# Shaping a minibinder for a Providencia nuclear transport factor 2 family protein

The target is a nuclear transport factor 2 family protein from Providencia.

Target sequence: MTNAQWVTQALNVVLGEDIGSLSVAKQYFSDKYIQVVDGKQINFNEFIAHLQVLKEATESIVITIKSIAEGDGCVHTQHLAKATKKDGSISEFEVFACFQIEDGKIIGHVFNPVINL

Starting minibinder sequence: GAEERFKEAVKNNPKLKEVAEKNSEDLENLAFAFKNLEEGASDYIERALAVNLKILIRDYGFTFDEIEDLFKAVGVSEEKSEEILDKVEELQ

This is the structural model for those sequences.
């Protein structure tokens, strides 16, 4: 499995199918994970906490990869995150992200924007 | 710490033991949330704790008084407990 395939699976599982699951997230993300969004650092614990809030606020989140490229120890994505809220309304966010990978786990930064509902 | 006090509270609370037997992940999420609150409160951490407490109310029949007793057992201040309970009410 390539790093690009691994990151694609992580996005679909951790932000989609099993959103908010601590045990599932640990399979893909390092507990050293750091995310920088709008100049603020979010650690692994805050990332999972945010996903648990998103899970409660939404019926679903679907990830669509628009483009993806591998670098040395990293994966760059352009992806859409489509959130269907419990009232049936839909929000869609375009995300440009860089995922740094170390020892088979994502430890890197996601940049712009945080999904808030 | 708060995580250890929560685990001790589980031993002394029949409703929390029932949660552990039915879905241990719900308790693991609560232990994680209380640990995170003690290490450093943020909006993300407080909202996630509120969501996990709402699960206790919705799925296991906990009352607000029982949640307050849990806060006391874990060692969460009265002020912080009120702030978190306000977030739980907003989720209803």
């Amino acid at each position: 499995m390539t790093n690009a395939q691994w990151v694609t699976q992580a996005l679909n599982v951790v932000l989609g199918e099993d959103i908010g699951s601590l045990s599932v997230a640990k399979q893909y993300f390092s507990d050293k994970y750091i995310q920088v969004v709008d100049g603020k650092q979010i650690n692994f614990n805050e990332f999972i906490a945010h996903l648990q809030v998103l899970k409660e606020a939404t019926e679903s989140i679907v990830i669509t990869i628009k483009s993806i490229a591998e670098g040395d120890g990293c994966v760059h994505t352009q992806h859409l995150a489509k959130a269907t809220k419990k009232d049936g309304s839909i929000s869609e966010f375009e995300v440009f992200a860089c995922f740094q990978i170390e020892d088979g786990k994502i430890i890197g930064h996601v940049f712009n924007p945080v999904i808030n509902l | 710490g708060a995580e250890e006090r929560f685990k001790e509270a589980v031993k002394n609370n029949p409703k929390l033991k029932e949660v552990a037997e039915k879905n241990s992940e719900d308790l693991e999420n609560l232990a994680f949330a209380f640990k995170n609150l003690e290490e450093g409160a943020s909006d993300y951490i407080e909202r996630a704790l509120a969501v996990n407490l709402k699960i206790l109310i919705r799925d296991y029949g906990f009352t607000f008084d029982e949640i307050e007793d849990l806060f006391k057992a874990v060692g969460v201040s009265e002020e912080k407990s009120e702030e978190i309970l306000d977030k739980v009410e907003e989720l209803q």

All structures and binding effects described here come from computational prediction, and none has been measured.

## Along binder helices 3 and 4

Trial 1. What does E28D, which shortens an acidic side chain on helix 3, do to the starting design?

Result: Computed binding is essentially unchanged. Neither Glu28 nor Asp28 keeps a steady contact with the target, so the shorter side chain seems to have little to lose. The starting design remains the baseline, the best design so far, on which each new mutation is made.

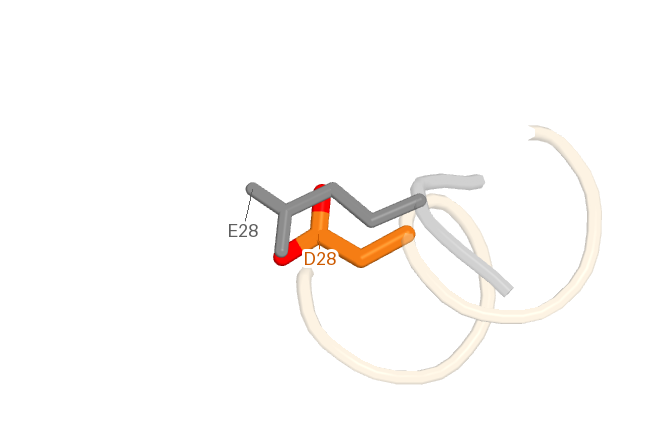
E28D, with no target residue near enough to draw; in close-ups the old side chain is gray, the new one orange and target residues blue. Only one of the repeated predictions is pictured each time, with dashes for its possible hydrogen bonds; the description keeps to bonds found in a majority of the models.

Trial 2. What happens when R47E reverses a charge on helix 4?

Result: The modelled interaction is about as strong as before. Arg47 packs against the target's Val53, and so does Glu47. Both have a nonpolar stem beneath the charged tip, which may be all that a valine needs from a neighbor. The baseline keeps Arg47.

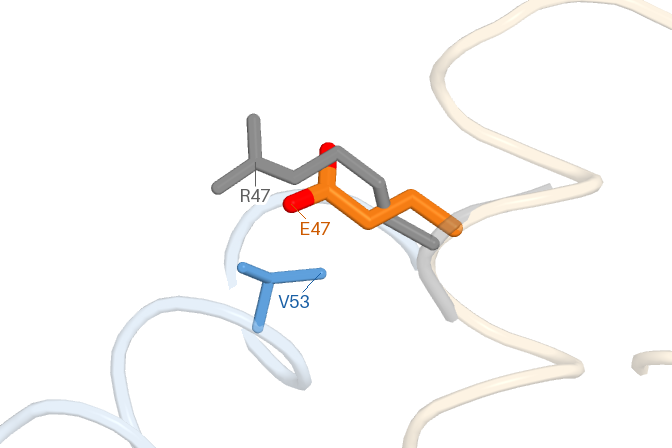
R47E beside the target's Val53.

Trial 3. How does the design respond to E25L, a hydrophobic replacement on helix 3?

Result: Predicted binding holds level. Glu25 forms a hydrogen bond to the target's Ser21, whereas Leu25 has no steady contact. The bond apparently adds little, perhaps because water can satisfy both partners equally well. Glu25 stays.

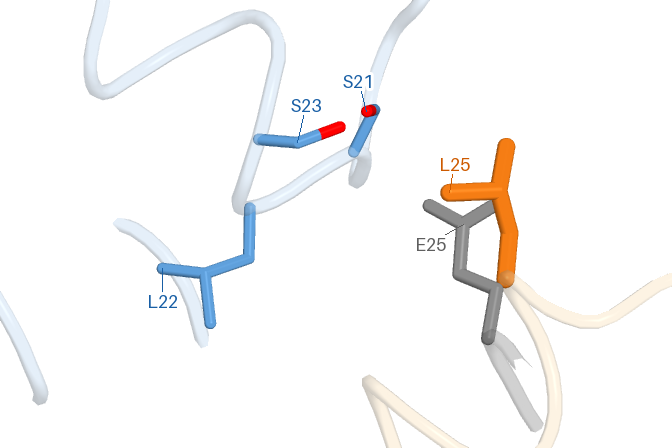
E25L with the target's Ser21, Leu22 and Ser23.

## The start of helix 4

Trial 4. What comes of Y44Q, which exchanges an aromatic ring for an amide?

Result: The modelled interface improves. Tyr44 packs against the target's Ile42 and His50, and Gln44 trades that packing for a hydrogen bond to His50. A plausible inference is that a smaller polar group fits beside this histidine more comfortably than a bulky tyrosine. Y44Q joins the baseline.

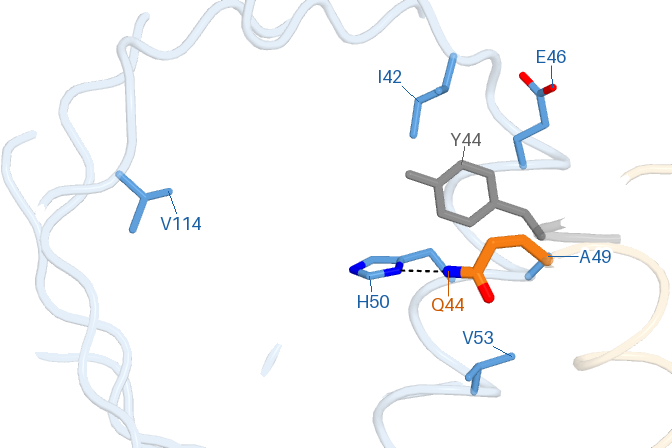
Y44Q among the target's Ile42, Glu46, Ala49, His50, Val53 and Val114.

## The middle and end of helix 3

Trial 5. How does the new baseline fare with N36L?

Result: This is a far poorer predicted binder. Asn36 both packs against the target's Asn45 and hydrogen-bonds to it. With Leu36, no reliable placement of the binder emerges, so its contacts cannot be described. A branched, nonpolar side chain may be too bulky or too greasy to sit against the target's amide. The mutation is dropped.

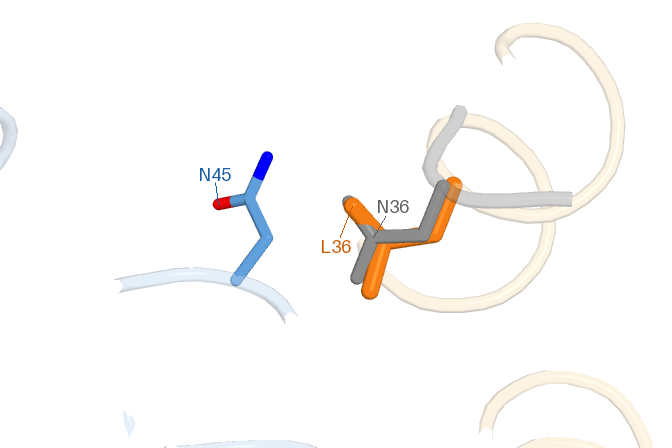
N36L next to the target's Asn45.

Trial 6. What is the effect of N29E, which introduces a longer, charged side chain?

Result: Computed binding goes up sharply. Asn29 only grazes the target's Leu22 and Gln52. Glu29 packs against Leu22 and forms a hydrogen bond to its backbone. The extra length probably lets the carboxylate reach a backbone NH while the stem rests on the leucine, so that one residue supplies both polar and nonpolar contact. N29E is carried forward with Y44Q.

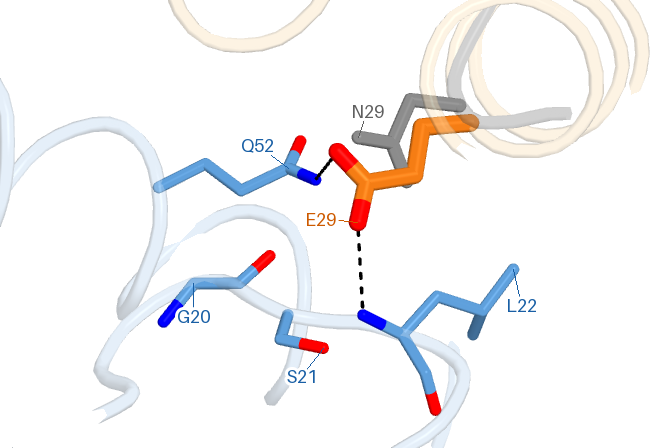
N29E with the target's Gly20, Ser21, Leu22 and Gln52.

Trial 7. What does a serine do at position 36, in N36S?

Result: The modelled interaction gets stronger. Ser36 still packs against the target's Asn45 but lacks the hydrogen bond that Asn36 made. Elsewhere, the binder's Lys54 stops packing against the target's Glu56.

These losses do not explain the gain. They do suggest that a missing hydrogen bond was not the main problem with leucine. The order of serine, asparagine and leucine instead fits a preference for a small, polar side chain. The baseline becomes N29E/N36S/Y44Q.

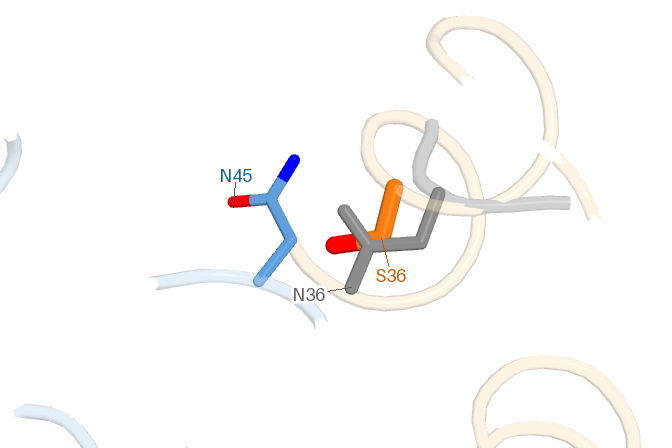
N36S next to the target's Asn45.

Trial 8. What follows from F32M, which swaps one hydrophobic residue for another?

Result: The modelled interface deteriorates greatly. Phe32 packs against the target's Leu22, Phe44, Asn45 and Ile48, and Met32 keeps these contacts except the one with Phe44. The target's Asn45 also loses its packing with the binder's Ser36 and its hydrogen bond with the binder's Glu39.

Other contacts appear but do not compensate: the binder's Glu25 hydrogen-bonds to the backbone of the target's Leu22 and Ser23, and the binder's Gln44 packs against the target's Val53. The rigid, flat ring probably fills this patch and seats helix 3 in a way that flexible methionine cannot. Phe32 is retained.

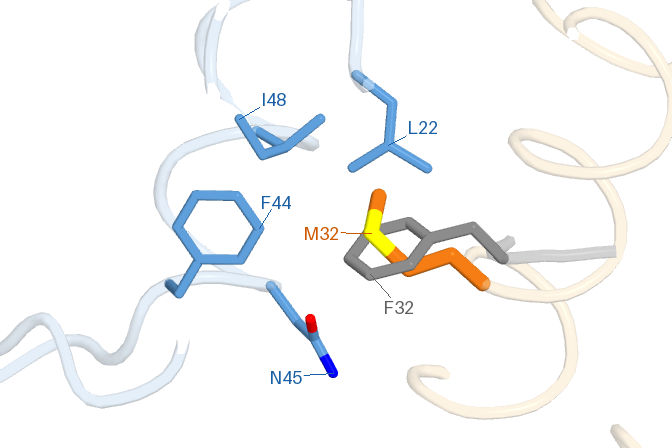
F32M amid the target's Leu22, Phe44, Asn45 and Ile48.

Trial 9. How does E39D, a shorter acid at the end of helix 3, compare with the baseline?

Result: There is no appreciable change in computed binding. Asp39 hydrogen-bonds to the target's Asn45 just as Glu39 does, so a carboxylate seems able to reach this amide at either length. The baseline keeps Glu39.

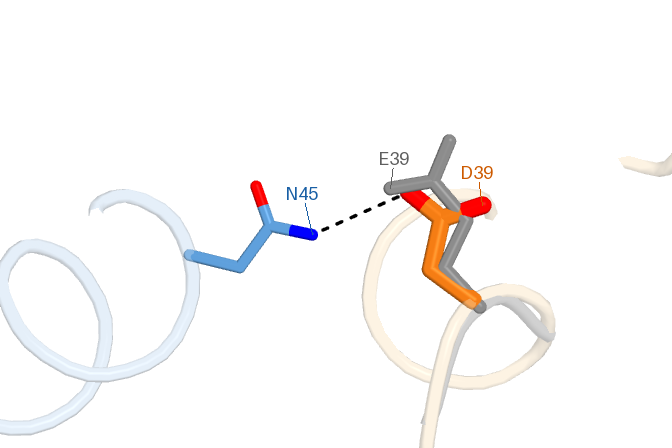
E39D beside the target's Asn45.

## Across helices 3, 4 and 5

Trial 10. What does E25T, a short branched replacement, do on helix 3?

Result: The modelled interaction gets neither stronger nor weaker. In this baseline Glu25 only brushes the target's Ser23, and Thr25 has no lasting contact. As with leucine earlier, little appears to be at stake, and Glu25 stays.

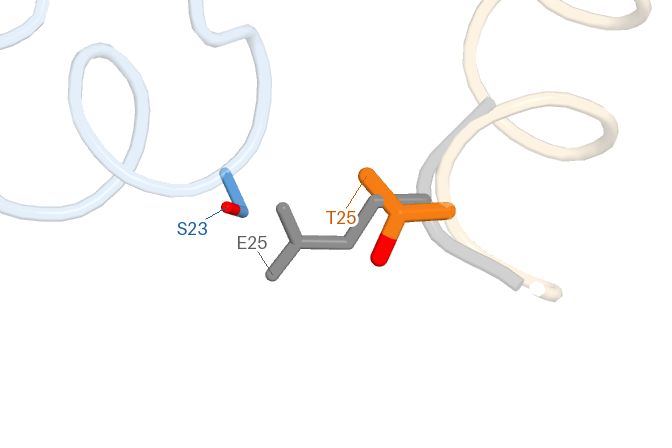
E25T near the target's Ser23.

Trial 11. What happens when I67V trims a methyl group from helix 5?

Result: The variant is a comparable predicted binder. Neither Ile67 nor Val67 makes steady contact with the target, and any effect on the binder's own packing does not show in the outcome. The mutation is not adopted.

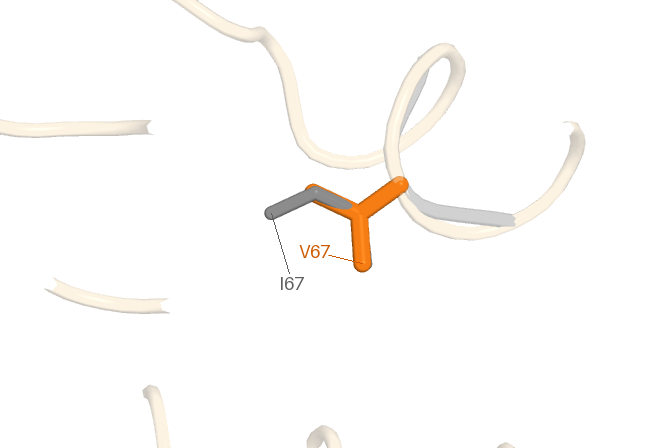
I67V, with no target residue close enough to be shown.

Trial 12. What is the consequence of K54N, which removes a positive charge from helix 4?

Result: Computed binding stays about the same. In the model of the current baseline, Lys54 forms a salt bridge with the target's Glu56, while Asn54 has no steady contact. Salt bridges exposed to water often contribute little, because pairing the charges costs them some hydration, and that may apply here. Lys54 remains.

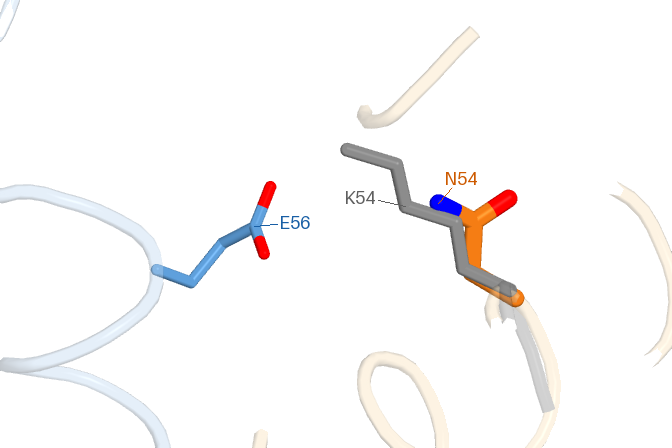
K54N opposite the target's Glu56.

## Binder positions 28, 44 and 25

Trial 13. How does the baseline respond to a hydrophobic residue introduced by E28L?

Result: The modelled interface is no better and no worse overall. Leu28, like Glu28 in this baseline, only skims the target's Leu22, so its nonpolar surface seems to go largely unused. The binder's Glu25 gains hydrogen bonds to the backbone of the target's Leu22 and Ser23, with no evident benefit. The baseline is unchanged.

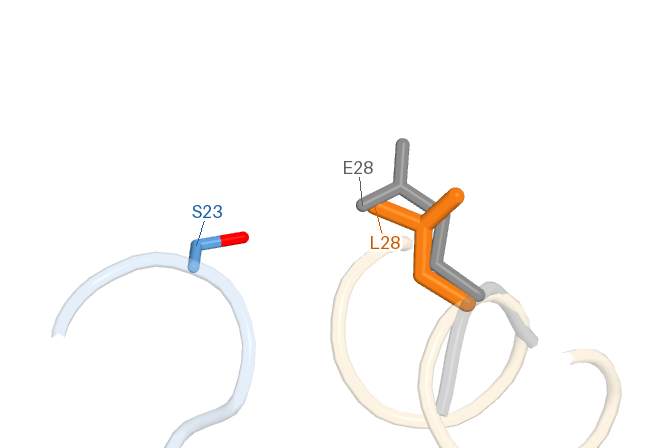
E28L with the target's Ser23.

Trial 14. What about E28Q, which keeps the shape but removes the charge?

Result: The mutation is computed to be neutral. Gln28 makes the same glancing contact with the target's Leu22 as Glu28. Together with aspartate and leucine, this suggests that the position is too peripheral for length or charge to matter much. Glu28 is kept.

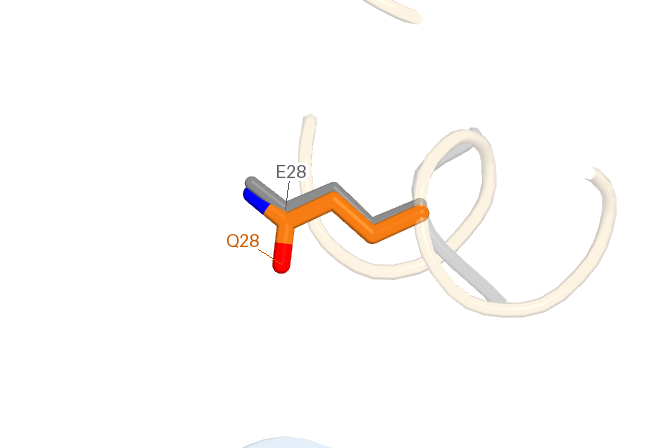
E28Q, with no target residue within drawing range.

Trial 15. What does Q44H do by placing a ring at position 44 again?

Result: Predicted binding is much the same. By this stage Gln44 makes only faint contact with the target's Ala49, His50 and Val53, so its earlier hydrogen bond has not persisted. His44 packs against each of these, and the binder's Ser42 gains a hydrogen bond to the target's Glu46.

More contact therefore need not mean a better predicted binder. Since histidine matches glutamine, the earlier gain may owe more to removing tyrosine's bulk than to a particular bond, though the comparisons use different baselines. Gln44 stays.

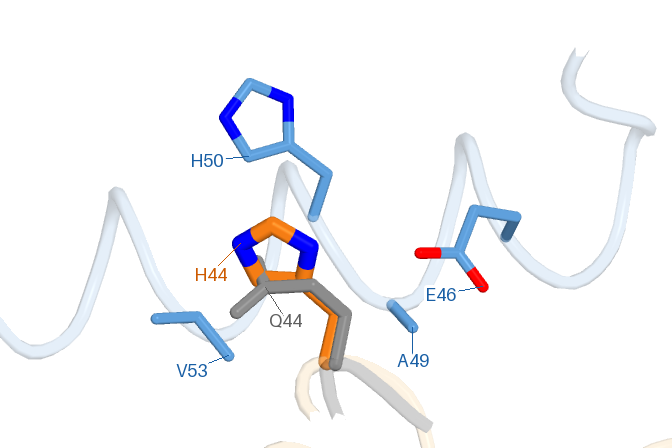
Q44H with the target's Glu46, Ala49, His50 and Val53.

Trial 16. How does E25Q, which turns an acid into an amide, fare?

Result: Computed binding hardly moves. Gln25 forms a hydrogen bond to the target's Ser23, which Glu25 only brushes. Bonds from this position seem to count for little, whether gained or lost, and the baseline keeps Glu25.

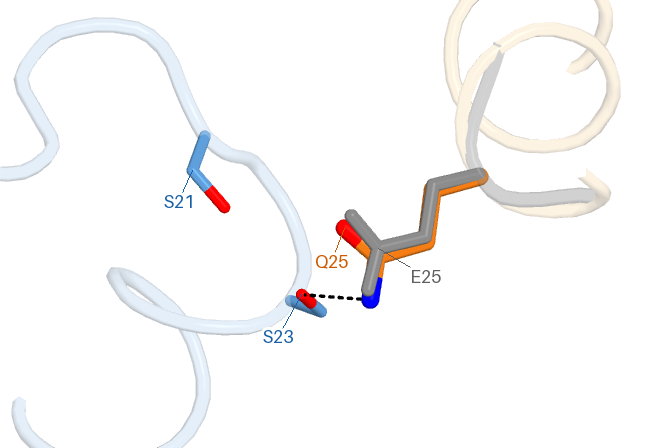
E25Q with the target's Ser21 and Ser23.

## The whole interface

The best design is N29E/N36S/Y44Q, a far better predicted binder than the starting design, with a confidently modelled interface.

Final sequence: GAEERFKEAVKNNPKLKEVAEKNSEDLEELAFAFKSLEEGASDQIERALAVNLKILIRDYGFTFDEIEDLFKAVGVSEEKSEEILDKVEELQ

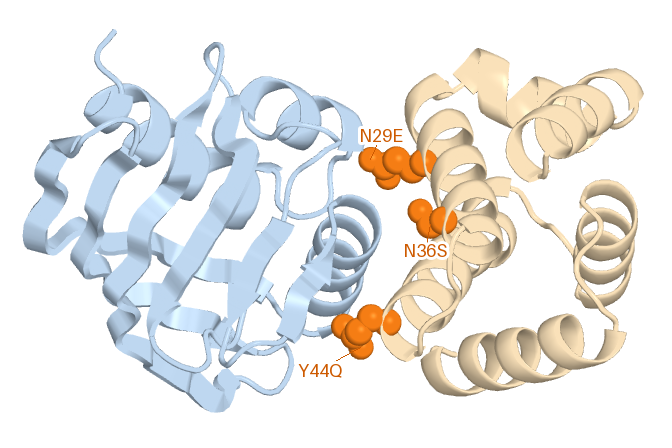
The final complex, with the target pale blue, the binder pale orange and side chains that differ from the start as orange spheres.

The predictions favor an interface anchored by binder helix 3. They call for an aromatic ring at position 32 against the target's Leu22, Phe44, Asn45 and Ile48, and for glutamate at 29, long enough to pack on Leu22 and bond to its backbone. Opposite the target's Asn45, they favor a small polar residue at 36 and accept either acid at 39.

On helix 4, they favor a polar residue smaller than tyrosine at 44, either glutamine or histidine. The binder's Ile45, Ala48 and Val51 pack against the target's Glu46, Ala49 and Glu56, respectively, and its Asn52 hydrogen-bonds to the target's Gln52. These residues are never mutated, so their individual importance is untested.

Binder positions 25, 28, 47, 54 and 67 tolerate the replacements tried, with no predicted gain. The predictions argue against leucine at 36, methionine at 32, a return to asparagine at 29 or tyrosine at 44, and counting on an extra peripheral hydrogen bond to strengthen binding.